The target is an ACT domain-containing protein from Niastella.

Target sequence: MTKQYLVSLAQDQGAQAVEAIKTELNNLNIKMVDELGEVNVLVVKIPDHETLQKARAIKGVAAVEEDQEMRTL

Starting nanobody (VHH), numbered sequentially like the target: QVQLQESGGGLVQPGGSLRLSCAASGSIDDSSSVGWYRQAPGKQREPVAISTVGNFLLYAEPVKGRFTISRDNAQNKVYLQMNSLKPEDTAVYYCWLKEPGARDGSWGQGTQVTVSS

Structure prediction before any mutation:
Amino acid sequence: MTKQYLVSLAQDQGAQAVEAIKTELNNLNIKMVDELGEVNVLVVKIPDHETLQKARAIKGVAAVEEDQEMRTL
Amino acid sequence: QVQLQESGGGLVQPGGSLRLSCAASGSIDDSSSVGWYRQAPGKQREPVAISTVGNFLLYAEPVKGRFTISRDNAQNKVYLQMNSLKPEDTAVYYCWLKEPGARDGSWGQGTQVTVSS
């Protein structure tokens, strides 16, 4: 059910835009595992597929991906 | 504060291989994000390979398919296997470690990698 995902943020986001994205993720009951700001990604836990699709729709989120190797930084 | 020490750098011909090692003074566990950055002369330090918490593997496009990050949490070590090395890989390579919730990661002192005929 609950799985970990890599959330890639769009480039050139300001700090307030990033905080808004984190708030939207929290409102969807998506648990923050860590924020890796230097490489513009978050590691999160998402409970189900419906929530995953909502996370992908957040403005400023470039991708939401599950356990893949060889991703581009 | 965790201290990081890189080793395994050196001079190698194009097409060669090197394996970089990073020893951590403290424990590395599955909650740690670890990685390698590099800095070429006159350039900004850039990420090369990162193993996040949750074990997402991130590679810079120029090294994808040639470099492999790995870690041995039991021995508090992080590795970078570098194959098919090119002159543009010449840089100082830095080990990097970040705990969840920390504002910044910790850096090693760097190890020089030189790829030249």
């Amino acid at each position: 059910m609950t799985k970990q995902y890599l959330v890639s943020l769009a480039q050139d986001q300001g700090a307030q835009a990033v905080e808004a994205i984190k708030t939207e993720l929290n409102n969807l009951n998506i648990k923050m595992v860590d924020e890796l700001g230097e490489v513009n990604v978050l590691v999160v836990k998402i409970p189900d597929h419906e929530t995953l699709q909502k996370a992908r729709a957040i403005k400023g989120v470039a991708a939401v991906e599950e356990d893949q190797e060889m991703r581009t930084l | 504060q965790v201290q990081l020490q890189e080793s395994g750098g050196g001079l190698v011909q194009p097409g060669g291989s090197l394996r970089l090692s990073c020893a951590a003074s403290g424990s590395i566990d599955d909650s740690s994000s670890v990685g390698w950055y590099r800095q070429a002369p006159g350039k900004q330090r850039e990420p090369v390979a990162i193993s996040t918490v949750g074990n997402f593997l991130l590679y810079a496009e120029p090294v994808k398919g040639r470099f492999t990050i790995s870690r041995d949490n039991a021995q508090n070590k992080v590795y970078l296997q570098m194959n098919s090395l090119k002159p543009e890989d010449t840089a100082v390579y830095y080990c990097w470690l970040k705990e969840p919730g920390a504002r910044d990661g910790s850096w090693g002192q760097g190890t020089q990698v030189t790829v030249s005929s």

All structures and binding outcomes here are computed predictions rather than measurements.

## Trial 1: K98Q

What does K98Q do in the binder's CDR3?

Prediction: The variant scores far below the starting design, which remains the incumbent. K98 forms a salt bridge with target D34 and lies against target L36. With glutamine, the binder cannot be placed reliably. Glutamine is polar but neutral, so the lost charge pairing is a likely cause.

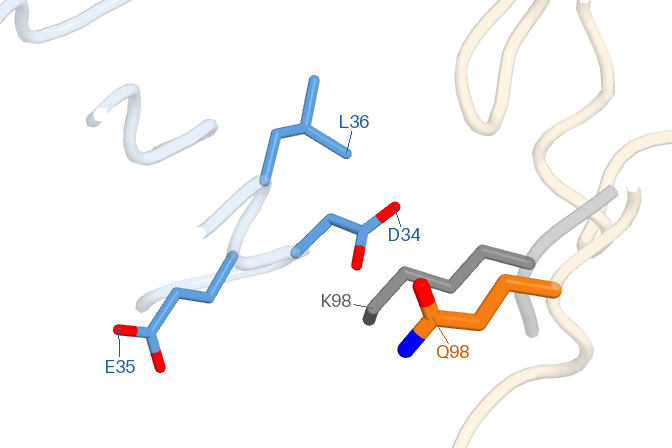
K98Q beside target D34, E35 and L36, with the old side chain gray, the new one orange and target residues blue. The close-ups each come from a single predicted structure, whose polar contacts are dashed; the text goes by what most predictions agree on, which may be fewer bonds.

## Trial 2: S33D+P100A

How does the binder fare with S33D+P100A, in CDR1 and CDR3?

Prediction: The modelled interface improves, and this variant becomes the incumbent. S33 only grazes target D34 and L36, whereas D33 rests against L36, despite bringing its negative charge near D34. A100 keeps proline's contact with target D34. Elsewhere, binder W96 takes over from K98 against target L36, and binder V53 loosens from target V33 and V43. Neither substitution is tested alone, so neither can claim the gain.

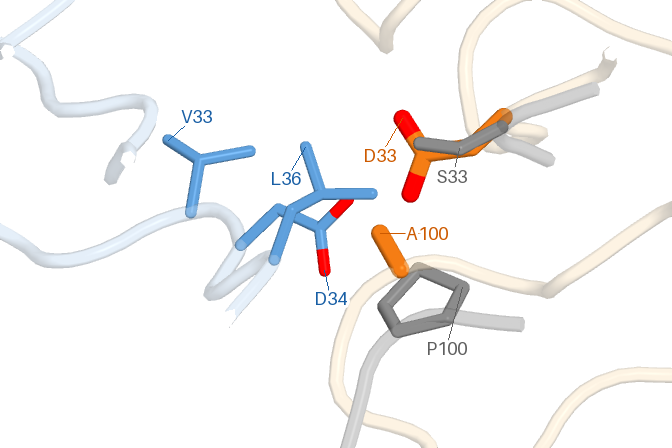
S33D+P100A beside target V33, D34 and L36.

## Trial 3: K98W

What follows from putting an aromatic ring in CDR3 with K98W?

Prediction: This is a far poorer predicted binder than the incumbent. Tryptophan cannot reproduce lysine's salt bridge to target D34, and no convincing complex emerges. Since glutamine also fares badly, this acidic patch probably calls for a positive partner.

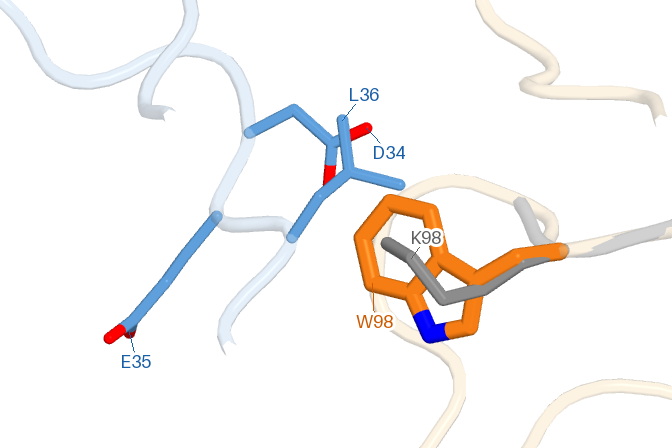
K98W overlaid on the incumbent's pose, near target D34, E35 and L36.

## Trial 4: V53W+G54H

How does CDR2 respond to V53W+G54H?

Prediction: The modelled interface deteriorates sharply. In the incumbent, V53 skims target Q4, V33, D34 and V43, while the G54 backbone hydrogen-bonds to target Q68. The variant has no dependable placement. Tryptophan may be too bulky, or the turn may need glycine's flexibility.

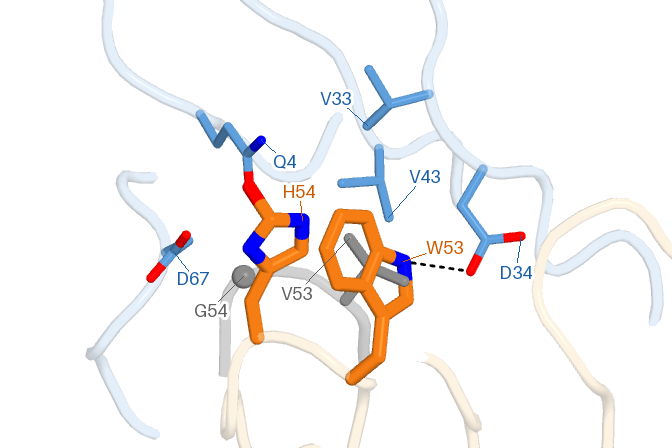
V53W+G54H among target Q4, V33, D34, V43 and D67.

## Trial 5: G101L

What happens when G101L adds a side chain to CDR3?

Prediction: It scores above the incumbent and is carried forward with S33D+P100A. Glycine offers a backbone hydrogen bond to target D34; leucine instead lies along target M32, V33 and D34. Binder V53 also settles against D34. Covering this partly hydrophobic strand plausibly outweighs the lost hydrogen bond.

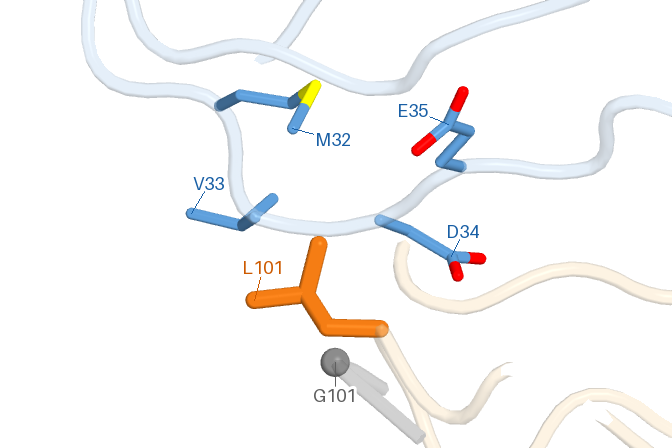
G101L beside target M32, V33, D34 and E35.

## Trial 6: N55S

Where does N55S, in CDR2, leave the design?

Prediction: It scores about level with the incumbent, which is kept. Asparagine and serine both merely brush target Q68, suggesting that this side chain contributes little to the interface.

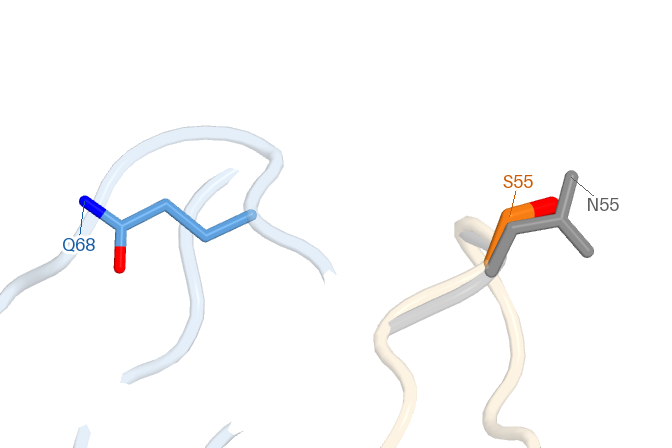
N55S near target Q68.

## Trial 7: T52H+L101F

What comes of T52H+L101F, spanning CDR2 and CDR3?

Prediction: The pair scores far below the incumbent. T52 ordinarily meets target L36, and L101 covers target M32 through D34. With rings at both positions, the binding arrangement becomes uncertain. Either could crowd the target strand, but their effects cannot be separated.

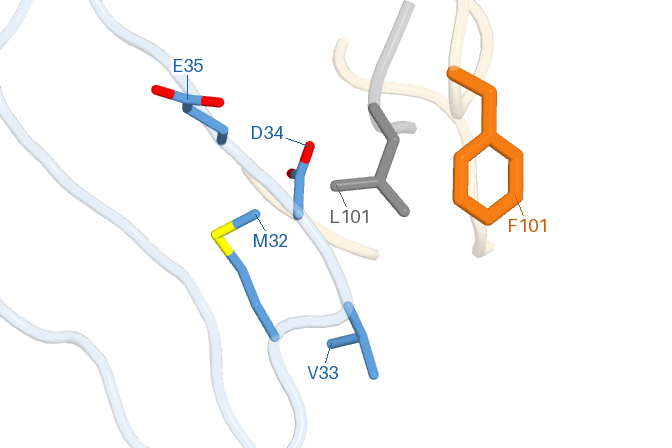
L101F overlaid on the incumbent's pose, near target M32, V33, D34 and E35.

## Trial 8: V53R

What is the effect of a positive charge in CDR2, through V53R?

Prediction: The result is a much poorer predicted binder. V53 sits against target D34, and although arginine could in principle pair with that acid, no reliable complex is found. Its long side chain may not fit, particularly with binder K98 already engaging D34.

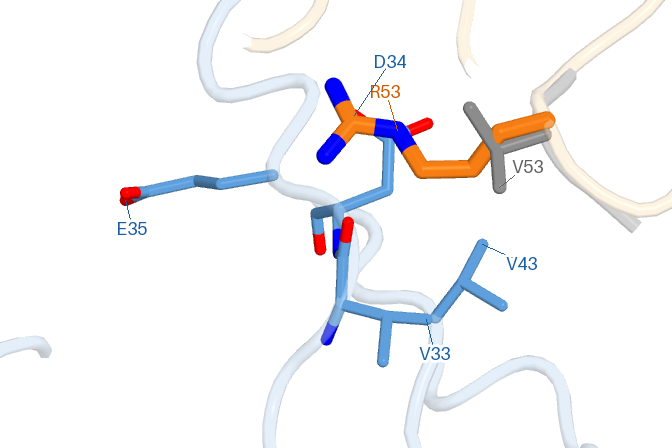
V53R overlaid on the incumbent's pose, near target V33, D34, E35 and V43.

## Trial 9: V53I+Y59W

How does V53I+Y59W, enlarging two CDR2 residues, compare with the incumbent?

Prediction: It scores below the incumbent. I53 keeps valine's contact with target D34 and also reaches target V33 and V43. W59 still touches target M70, as binder L57 now does, but Y59's backbone-to-backbone hydrogen bonds with target R71 and L73 disappear. That strand-like pairing may be worth more than the added packing.

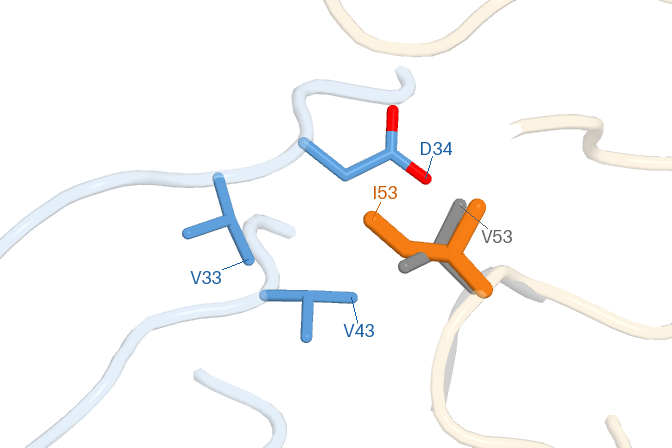
V53I beside target V33, D34 and V43.

## Trial 10: D33Y+W96F

What does D33Y+W96F do across CDR1 and CDR3?

Prediction: The modelled interface deteriorates severely. Binder D33 and W96 both lean on target L36, and the variant has no trustworthy docking position. Enlarging one side chain while shrinking the other may spoil the fit around that leucine, though either substitution alone could be responsible.

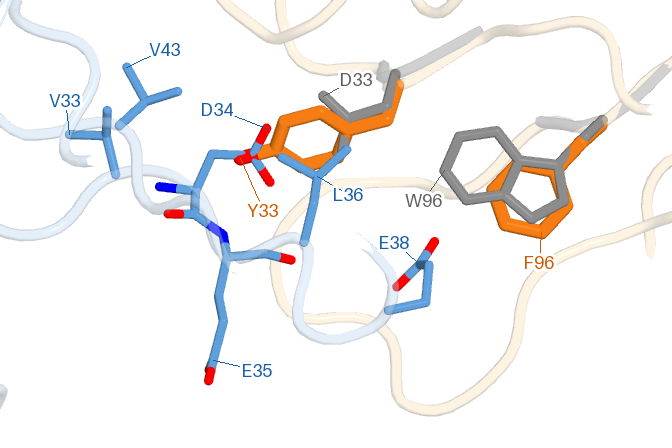
D33Y+W96F overlaid on the incumbent's pose, near target residues including D34, L36 and E38.

## Trial 11: T52I+W96T

How does T52I+W96T, in CDR2 and CDR3, turn out?

Prediction: It makes a far poorer predicted binder. Again both original residues touch target L36, and again the variant cannot be placed with confidence. Isoleucine removes a hydroxyl and adds bulk, while threonine gives up a broad aromatic face. The surroundings of L36 seem sensitive to shape.

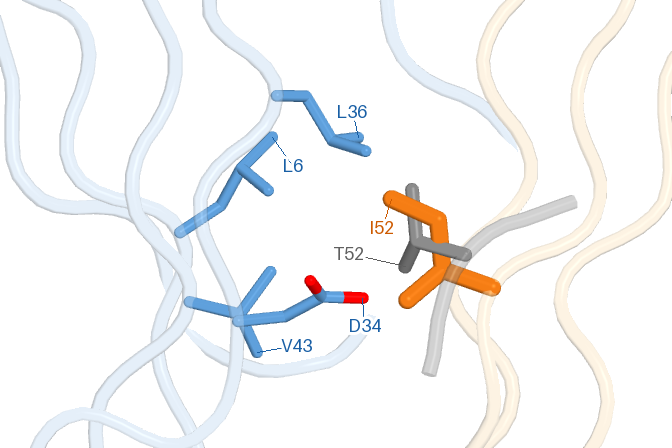
T52I near target L6, D34, L36 and V43.

## Trial 12: F56M

What happens when F56M exchanges a CDR2 ring for a flexible chain?

Prediction: The variant scores far below the incumbent. F56 nestles among target Y5, L6, V43, E66 and D67. Methionine retains L6, V43 and D67 and picks up target Q4, but loses Y5 and E66. Binder L58 gains contact with target L6. A rigid, flat ring probably fills this site more effectively, so hydrophobicity alone appears insufficient.

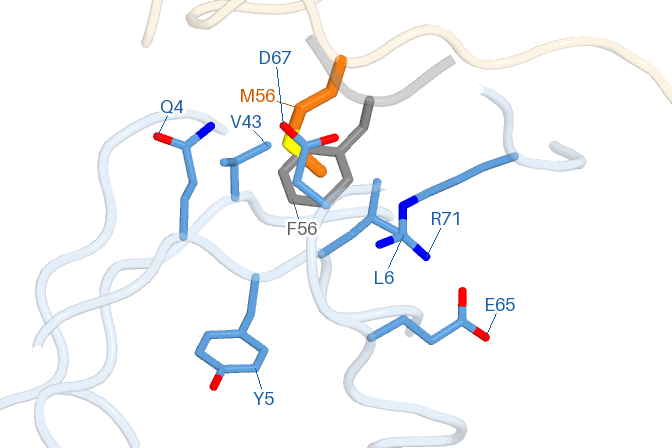
F56M among target residues including Q4, Y5, L6, V43 and D67.

## Trial 13: L101I

How does the isomeric substitution L101I affect CDR3?

Prediction: The modelled interface deteriorates. Leucine's packing along target M32, V33 and D34 gives way to no consistent contact. Isoleucine branches nearer the backbone, which may alter the loop's shape or keep its bulk from reaching the strand.

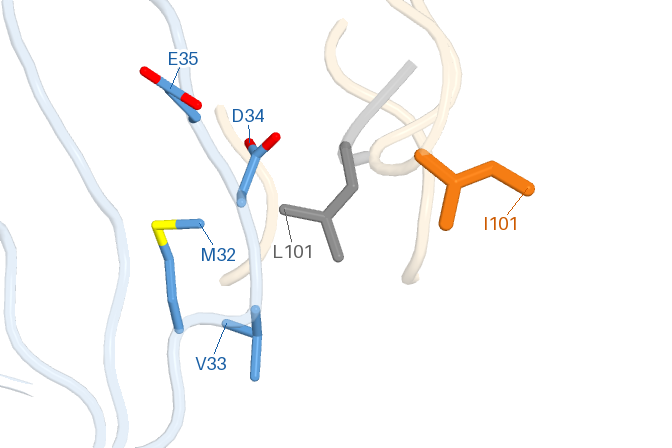
L101I beside target M32, V33, D34 and E35.

## Trial 14: D33K+L101F

What results from D33K+L101F, reversing a CDR1 charge and adding a CDR3 ring?

Prediction: This variant is a much poorer predicted binder. D33 touches target L36 close to the like-charged target D34, so lysine might seem a natural partner, yet no credible complex forms. L101F replaces the leucine lying along target M32 through D34 and also appears in trial 7. That makes it a suspect, although it is never tested alone.

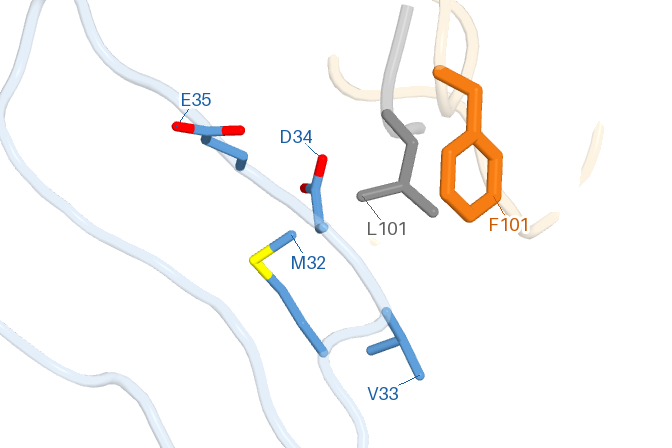
L101F from this pair, overlaid on the incumbent's pose near target M32 through E35.

## Trial 15: Y59E+L101Y

Where does Y59E+L101Y, in CDR2 and CDR3, stand?

Prediction: It scores below the incumbent. E59 preserves tyrosine's contact with target M70 and its backbone bonds to target R71 and L73, and binder L57 also reaches M70. Y101, however, loses leucine's hold on target M32 through D34 and finds no stable replacement. The contacts point toward position 101 without excluding a cost from Y59E.

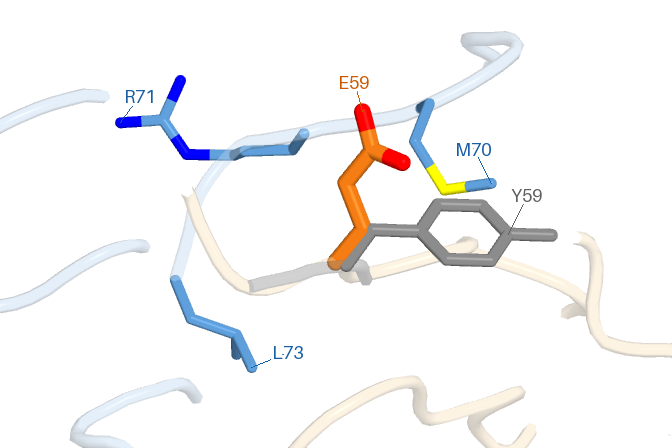
Y59E beside target M70, R71 and L73.

## Trial 16: Y59D

What does a shorter acid do at the same CDR2 position, in Y59D?

Prediction: The modelled interface deteriorates greatly. Y59 lies against target M70 and pairs with the backbone of target R71 and L73, whereas aspartate leaves the binder without a reliable placement. Glutamate retains those contacts, so charge alone is an unlikely explanation. Aspartate's short reach and low preference for strands may matter more.

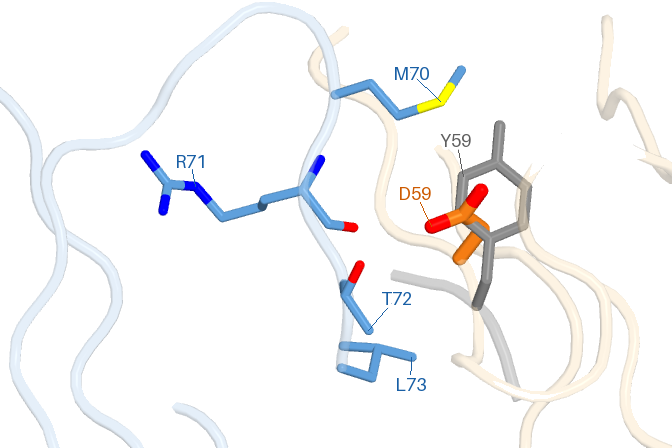
Y59D beside target M70, R71, T72 and L73.

## What this target wants

The best design is S33D+P100A+G101L. It scores far above the start, and its predicted interface carries moderate confidence.

Final sequence: QVQLQESGGGLVQPGGSLRLSCAASGSIDDSSDVGWYRQAPGKQREPVAISTVGNFLLYAEPVKGRFTISRDNAQNKVYLQMNSLKPEDTAVYYCWLKEALARDGSWGQGTQVTVSS

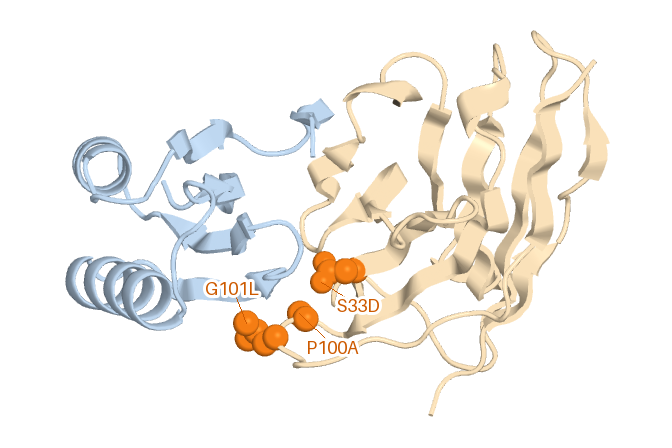
The final complex, with the target pale blue, the binder pale orange and the side chains that differ from the start as orange spheres.

Along the target's M32 to L36 strand, the predictions favor lysine at binder position 98 to pair with target D34, and leucine at 101 to cover the neighboring surface. Binder D33, T52 and W96 surround target L36 and are best retained, though the evidence for each comes only from paired substitutions.

In CDR2, they favor phenylalanine at 56 against target L6 and V43, compact residues at 53 and 54, and tyrosine at 59, whose backbone joins that of binder L57 in pairing with the target's C-terminal residues. Binder position 55 accepts either asparagine or serine. Binder Y37, P47, I50, L58 and E61 add contacts around target E38, V39 and R71 through L73, but remain untested.

The predictions argue against neutralizing K98, removing the F56 ring, or placing arginine at 53, aspartate at 59 or isoleucine at 101 in the binder. Every variant with a ring at 101 also scores below its incumbent, although each carries a second substitution.